Scientist: The target is a 4'-phosphopantetheinyl transferase superfamily protein from Blattabacterium: MDFYPYKFYNLHTKIIVFRWVRWEHFLENMFLEKRILSDKEKMFFLSLSEKRKREFLGIRYALRYIGMKMNIFYNEKRKPFLFSEGKYISLSHSFEKIAIAISSYHIGIDIEKLRHKIVKIKKKFLREDESIFINPNYEEDYLHIIWGIKESLYKLEGGIFYSFLDHYKVSPFCLKKDSCISCWIIKKTYSKKYSAFYRKIEEHYLVYIIDK

The starting design is a 74-residue minibinder: MSLLEEAKKVLKEYMETLNSEFTEEEYLKKALAILKKHGRLPKDFDVNDPSDLAQGVSAAYFGILDVIDNGLDD

What does the site look like?

Colleague: The target presents hydrophobic side chains, including I121, W147, Y154, F161 and F164, among many lysines and arginines. The binder lays helix 3 across this site, with helices 1 and 2 and a loop alongside. All structures and binding effects here are computational predictions, not experimental measurements.

Scientist: Hypothetically, would E24Q+K29R make binding worse or better?

Colleague: Far better, by prediction, so this becomes the incumbent, the design that further mutations build on. On helix 2, Q24 keeps the hydrogen bond to the target's F164 backbone and shifts its packing from S163 to F164. R29 rests against target F161, which the lysine only grazed, and binder M15 adds contacts with target I121 and K123. Closer packing may explain the gain, but neither mutation can be credited separately.

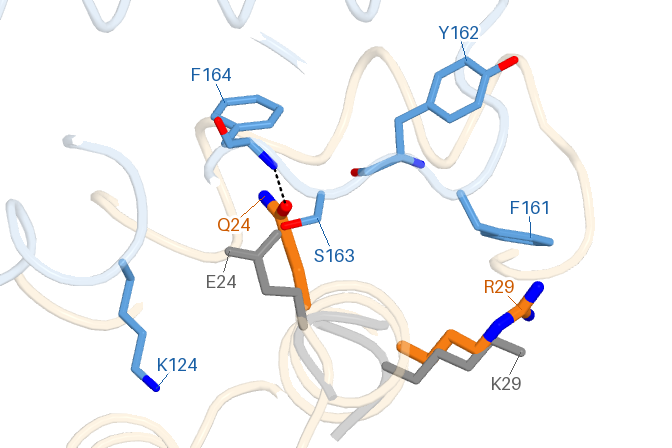
E24Q+K29R near target F161, S163 and F164, with old side chains gray, new ones orange and target residues blue. Dashes in these pictures mark polar contacts in a single prediction; the discussion ignores those that don't recur across predictions.

Scientist: Does the S51A variant lose affinity?

Colleague: No, it gains predicted affinity and becomes the incumbent. This helix 3 serine only brushed target K79, and alanine has no lasting contact. Elsewhere, the binder's S58 backbone gains a hydrogen bond to target E151, and binder F62 meets target I121. Alanine favors helices, so the benefit may be indirect.

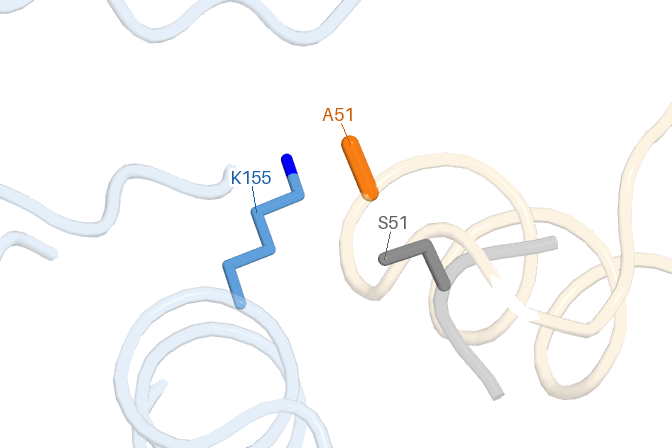
S51A near target K155, with the old binder superimposed on the new pose.

Scientist: How does M15Y+Q24L alter the interaction?

Colleague: The predicted interaction is greatly diminished, with no reliable placement of the binder. M15, on helix 1, lay against target I121, K123 and K124, while Q24 hydrogen-bonded to the target backbone at Y162 and F164. Leucine's side chain cannot make those bonds, and tyrosine may fit poorly where flexible methionine sat. Either could be responsible.

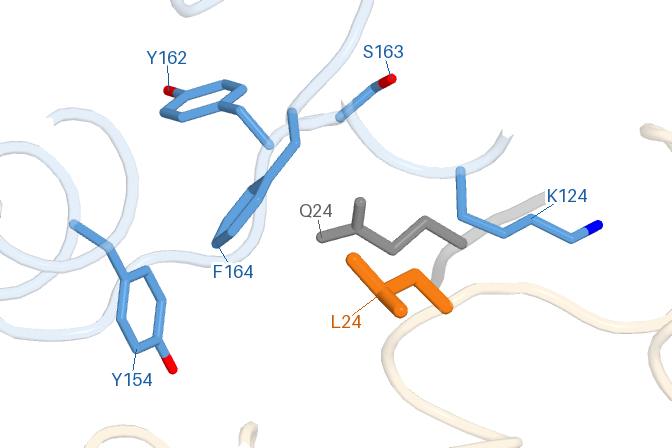
Q24L beside target Y162, S163 and F164.

Scientist: Is F62Y going to bind worse?

Colleague: Yes, far worse in the prediction. F62, on helix 3, nestles among target E112, K117, I118, I121, H144 and W147. Tyrosine hydrogen-bonds to H144 and touches R115, but gives up I118, I121 and W147. Accommodating the hydroxyl seems to draw the ring away from the pocket's hydrophobic side.

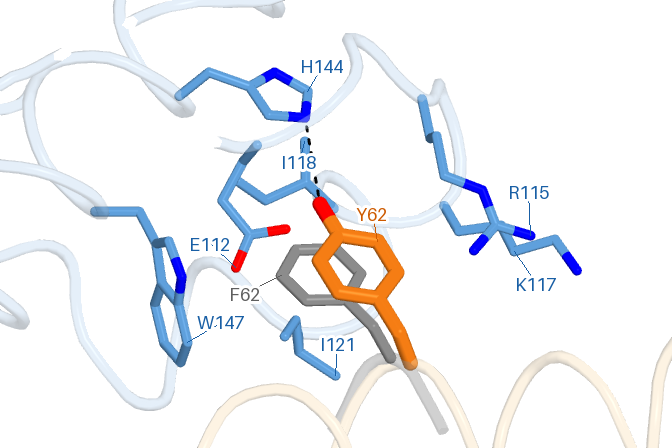
F62Y among target E112, I118, I121, H144 and W147.

Scientist: D69E and the incumbent bind about equally. True or false?

Colleague: True, as modelled, and D69 stays. This helix 3 aspartate forms salt bridges with target K117 and K120. Glutamate pairs only with K117 but also packs against it. Keeping a negative charge near these lysines may be enough.

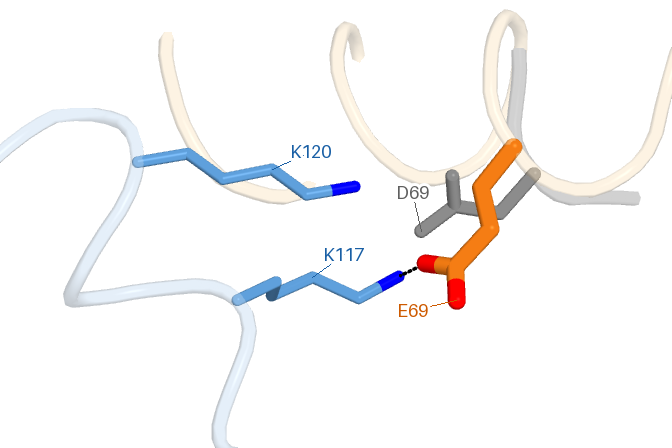
D69E beside target K117 and K120.

Scientist: Sort R29P+L65F: stronger binder, weaker binder, or no change?

Colleague: A much weaker binder is predicted. Previously R29 leaned on target F161, and L65, on helix 3, on target K117. The variant's position is too uncertain to read new contacts. Proline lacks the backbone hydrogen a helix needs and may disrupt helix 2, though the bulkier phenylalanine could also contribute.

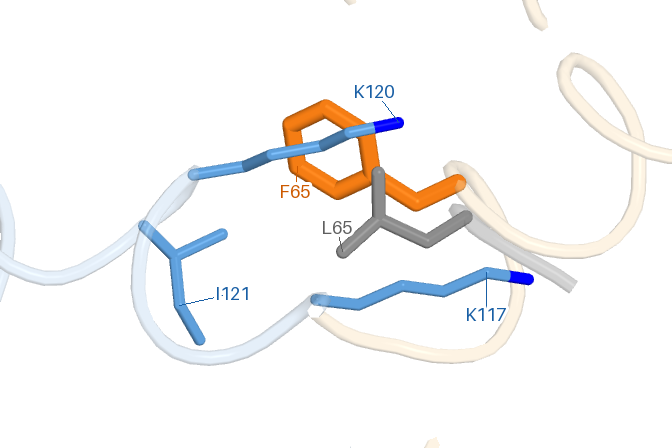
L65F near target K117, K120 and I121.

Scientist: Would P50L make binding worse or better?

Colleague: Far worse, the prediction says. P50 sits at the start of helix 3 against target G158, and with leucine no dependable bound arrangement emerges. Proline's compact ring probably suits both the beginning of a helix and a close approach to the target's loop.

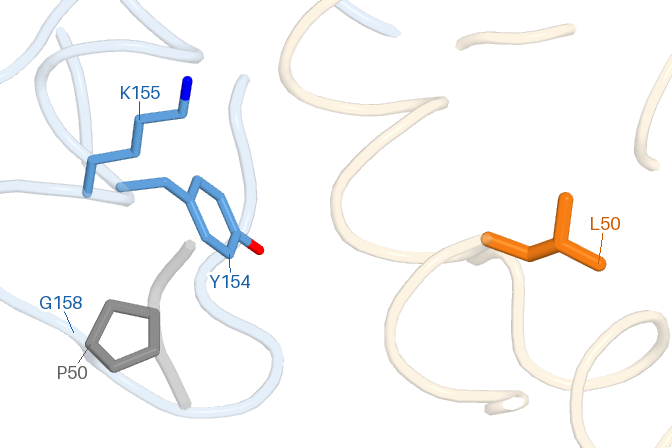
P50L near target Y154, K155 and G158, with the variant superimposed on the earlier pose.

Scientist: Does S58Q lose affinity?

Colleague: Yes, a great deal of predicted affinity is lost. In the middle of helix 3, S58 hydrogen-bonds through its backbone to target E151. Glutamine bonds to target S94 and E112 instead, while binder E25, L28 and R29 all leave target F161. The longer side chain may shift the binder, making local bonds at the expense of helix 2 packing.

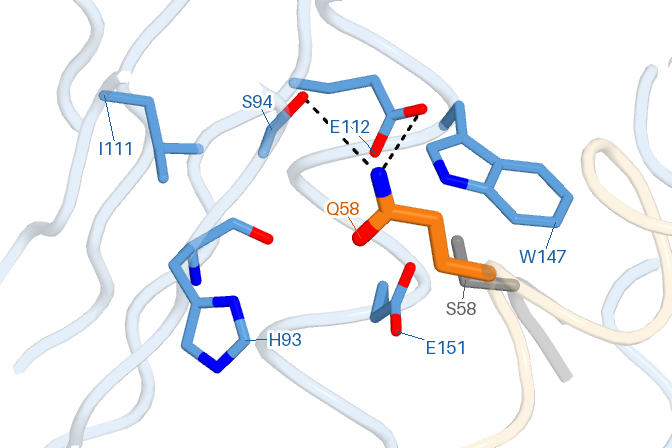
S58Q among target S94, E112, W147 and E151.

Scientist: State how F62V alters the interaction.

Colleague: It is sharply diminished in the model, and the binder finds no convincing position. Valine is hydrophobic, but probably too short to fill the phenylalanine's space between target I118, I121 and W147, and it is less suited to a helix. Together with F62Y, this suggests the pocket needs both bulk and a nonpolar tip.

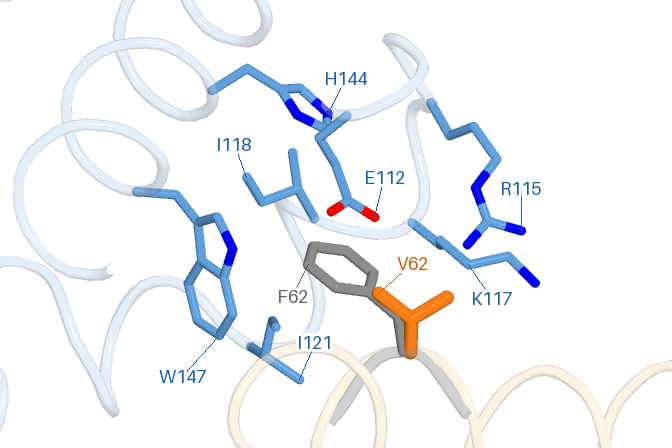
F62V overlaid on the earlier pose, among target I118, I121, H144 and W147.

Scientist: Is K43G going to bind worse?

Colleague: No, it is expected to bind about equally, so the incumbent stands. Neither residue at this loop position holds a steady contact with the target, which may explain the tolerance. A few contacts elsewhere lapse, including those of binder R29 and L53 with target F161, without evident cost.

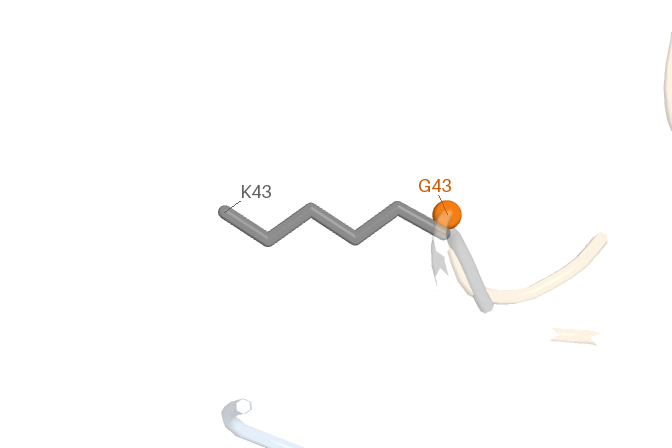
K43G, with the old binder overlaid on the new pose and no target residue close enough to draw.

Scientist: True or false: D52Q binds about as well as the incumbent?

Colleague: True, by prediction, and it is not carried forward. Binder D52, on helix 3, forms salt bridges with target R52 and K79, whereas glutamine has no lasting partner. The contacts do not explain why this costs so little, although exposed charge pairs often contribute little because water competes for them.

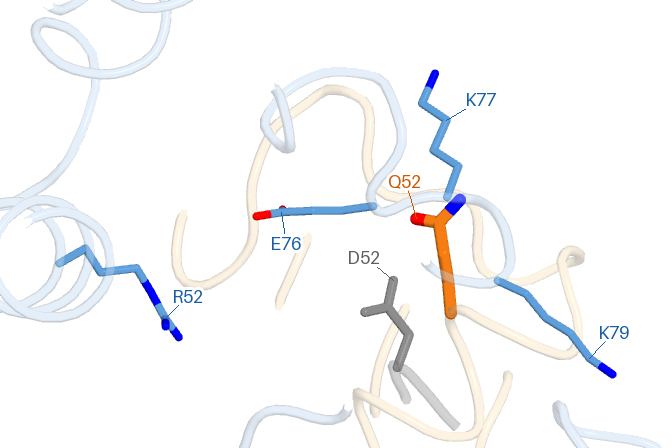
D52Q near target R52, K77 and K79.

Scientist: Where does F45W+V57A+D66E belong: stronger, weaker or unchanged?

Colleague: Much weaker, as computed. In the loop, W45 reaches target K51, where phenylalanine had no steady contact. On helix 3, however, A57 keeps only target W147, losing valine's contacts with Y154 and F164. E66 merely skims target K117, where aspartate paired with R115 and K117. Lost packing and lost charge pairing are both plausible causes.

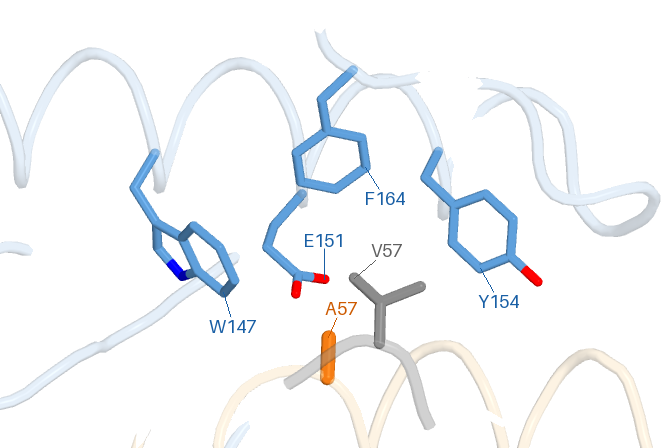
V57A among target W147, E151, Y154 and F164.

Scientist: Suppose the mutations are Y14Q+M15D+R29E. Worse or better?

Colleague: Predicted binding is far worse. On helix 1, Q14 still packs against and hydrogen-bonds to target K124, but D15 hardly reaches it and loses methionine's hold on I121 and K123. E29 leaves target F161, and binder T17 and N19 lose their bonds to target K124. Even beside lysines, added negative charge apparently does not replace a close fit.

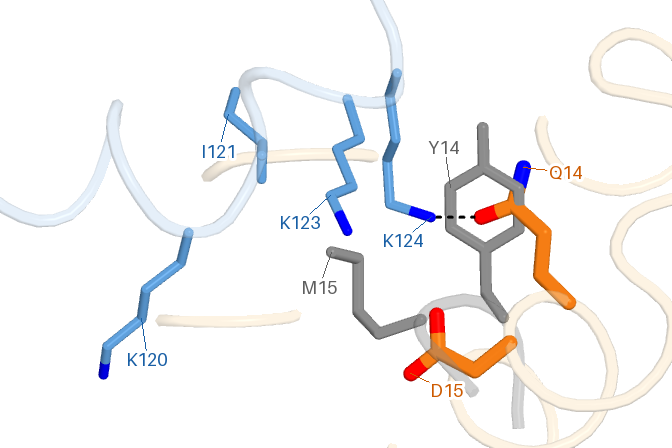
Y14Q+M15D near target I121, K123 and K124.

Scientist: Does L53R+Y61E lose affinity?

Colleague: Yes, the computed loss is large. Both positions lie on helix 3. L53 packed against target Y154, I160 and F161, whereas arginine only brushes Y154 and G159. E61 still touches target I121 and W147, but puts a carboxylate where an aromatic ring was. Both mutations bring charge to hydrophobic surfaces, which is likely costly, though this round cannot apportion the loss.

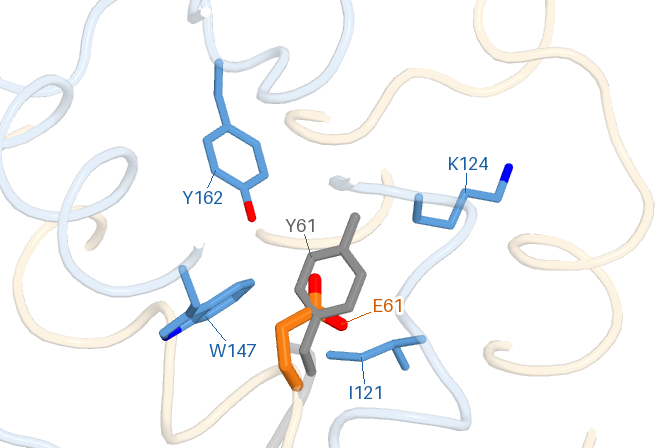
Y61E beside target I121, K124 and W147.

Scientist: What does Y61I do to the interaction?

Colleague: It greatly diminishes the modelled interaction. Isoleucine touches target I121 and W147, as tyrosine did, but binder Q24, R29 and V57 lose contact with target Y162, F161 and F164, respectively. Hydrophobicity alone seems insufficient here; the broad, flat ring may help seat the surrounding interface.

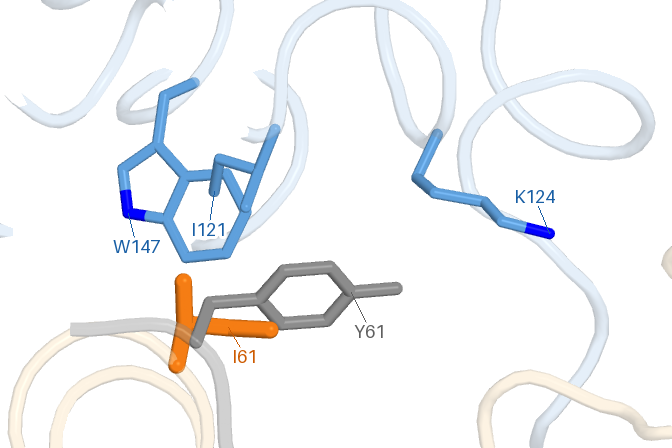
Y61I beside target I121, K124 and W147.

Scientist: Will L11F+L28M+A51S bind worse?

Colleague: No, it is predicted to bind better and becomes the incumbent. On helix 1, F11 reaches target I121, which leucine did not. On helix 2, M28 gives up leucine's packing on target F161 and only grazes Y154. The restored S51 hydrogen-bonds to target K79. The new aromatic contact is a plausible contributor, but no mutation is isolated. Alanine outperformed serine at position 51 earlier, so serine's return need not be helping.

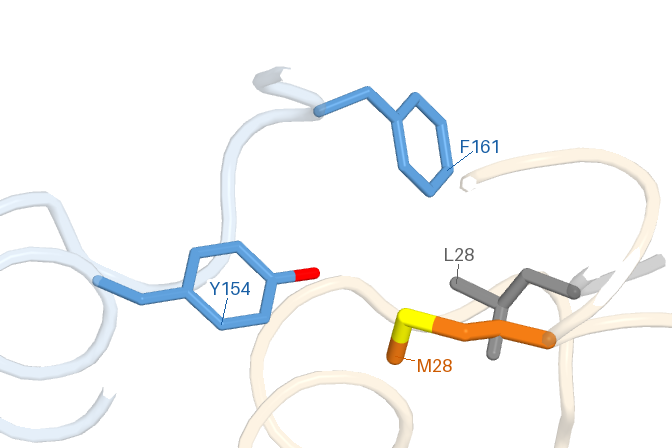
L28M near target Y154 and F161.

Scientist: L53P+L65F+D66H matches this incumbent. True or false?

Colleague: False; it is expected to bind far worse, and no trustworthy arrangement emerges. In the incumbent, L53 only lightly touches target Y154 and F161, L65 lies against target K117 and K120, and D66 pairs with target R115 and K117. Proline may distort helix 3, and histidine removes a complementary charge. The phenylalanine's share is unknown.

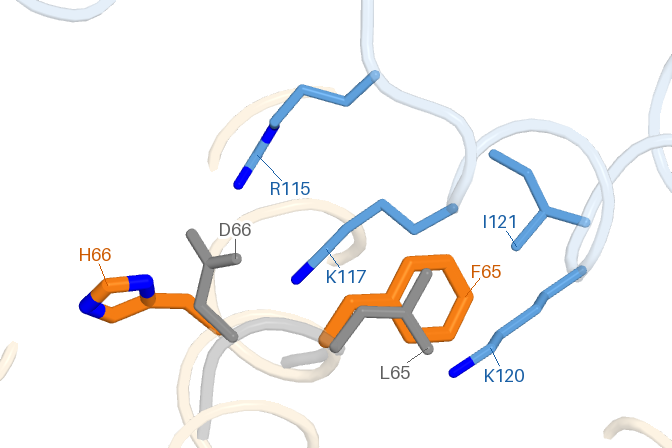
L65F+D66H overlaid on the earlier pose, near target R115, K117 and K120.

Scientist: Sort F11G+D52R+D66E: stronger, weaker or no change?

Colleague: Far weaker by prediction, with the binder's placement unresolved. Glycine removes the ring that met target I121 and may loosen helix 1. Arginine at binder position 52 could repel the aspartate's former partners, target R52 and K79, in a way neutral glutamine would not. E66 keeps its charge but may be too long to pair well with target R115 and K117.

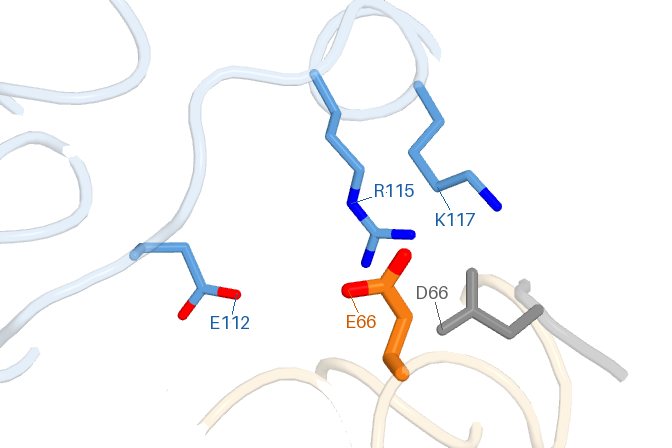
D66E superimposed on the earlier pose, near target E112, R115 and K117.

Scientist: Which design is best overall?

Colleague: The one carrying L11F+E24Q+L28M+K29R relative to the start, with position 51 back to serine. It is predicted to bind far better than the starting design, and its interface is modelled with confidence.

Its sequence is: MSLLEEAKKVFKEYMETLNSEFTQEEYMRKALAILKKHGRLPKDFDVNDPSDLAQGVSAAYFGILDVIDNGLDD

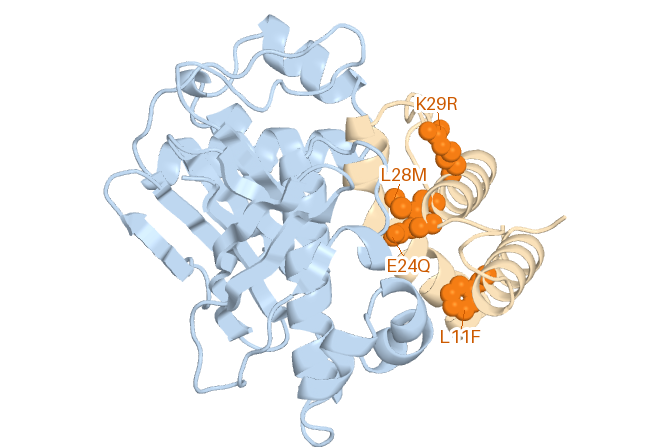
The final complex, with the target pale blue, the binder pale orange and side chains that differ from the start as orange spheres.

Scientist: So what does this target want from a binder?

Colleague: The predictions favor a closely fitted helix 3: proline at 50, a small side chain at 58, tyrosine at 61 against target I121 and W147, and phenylalanine at 62 in the neighboring pocket. Single mutations support each of those choices.

Combined mutations give less direct support to binder V57 against the target's aromatics, D66 beside target R115 and K117, and hydrophobic F11 and M15 on helix 1. On helix 2, they favor Q24, which bonds to the target backbone, together with R29. Binder positions 43, 52 and 69 tolerate glycine, glutamine and glutamate, respectively.

The predictions argue against shrinking the hydrophobic anchors or making them polar, lengthening residue 58, putting proline inside helices, and pointing positive charge at the target's basic residues. They favor preserving the existing packing over trading it for a new hydrogen bond.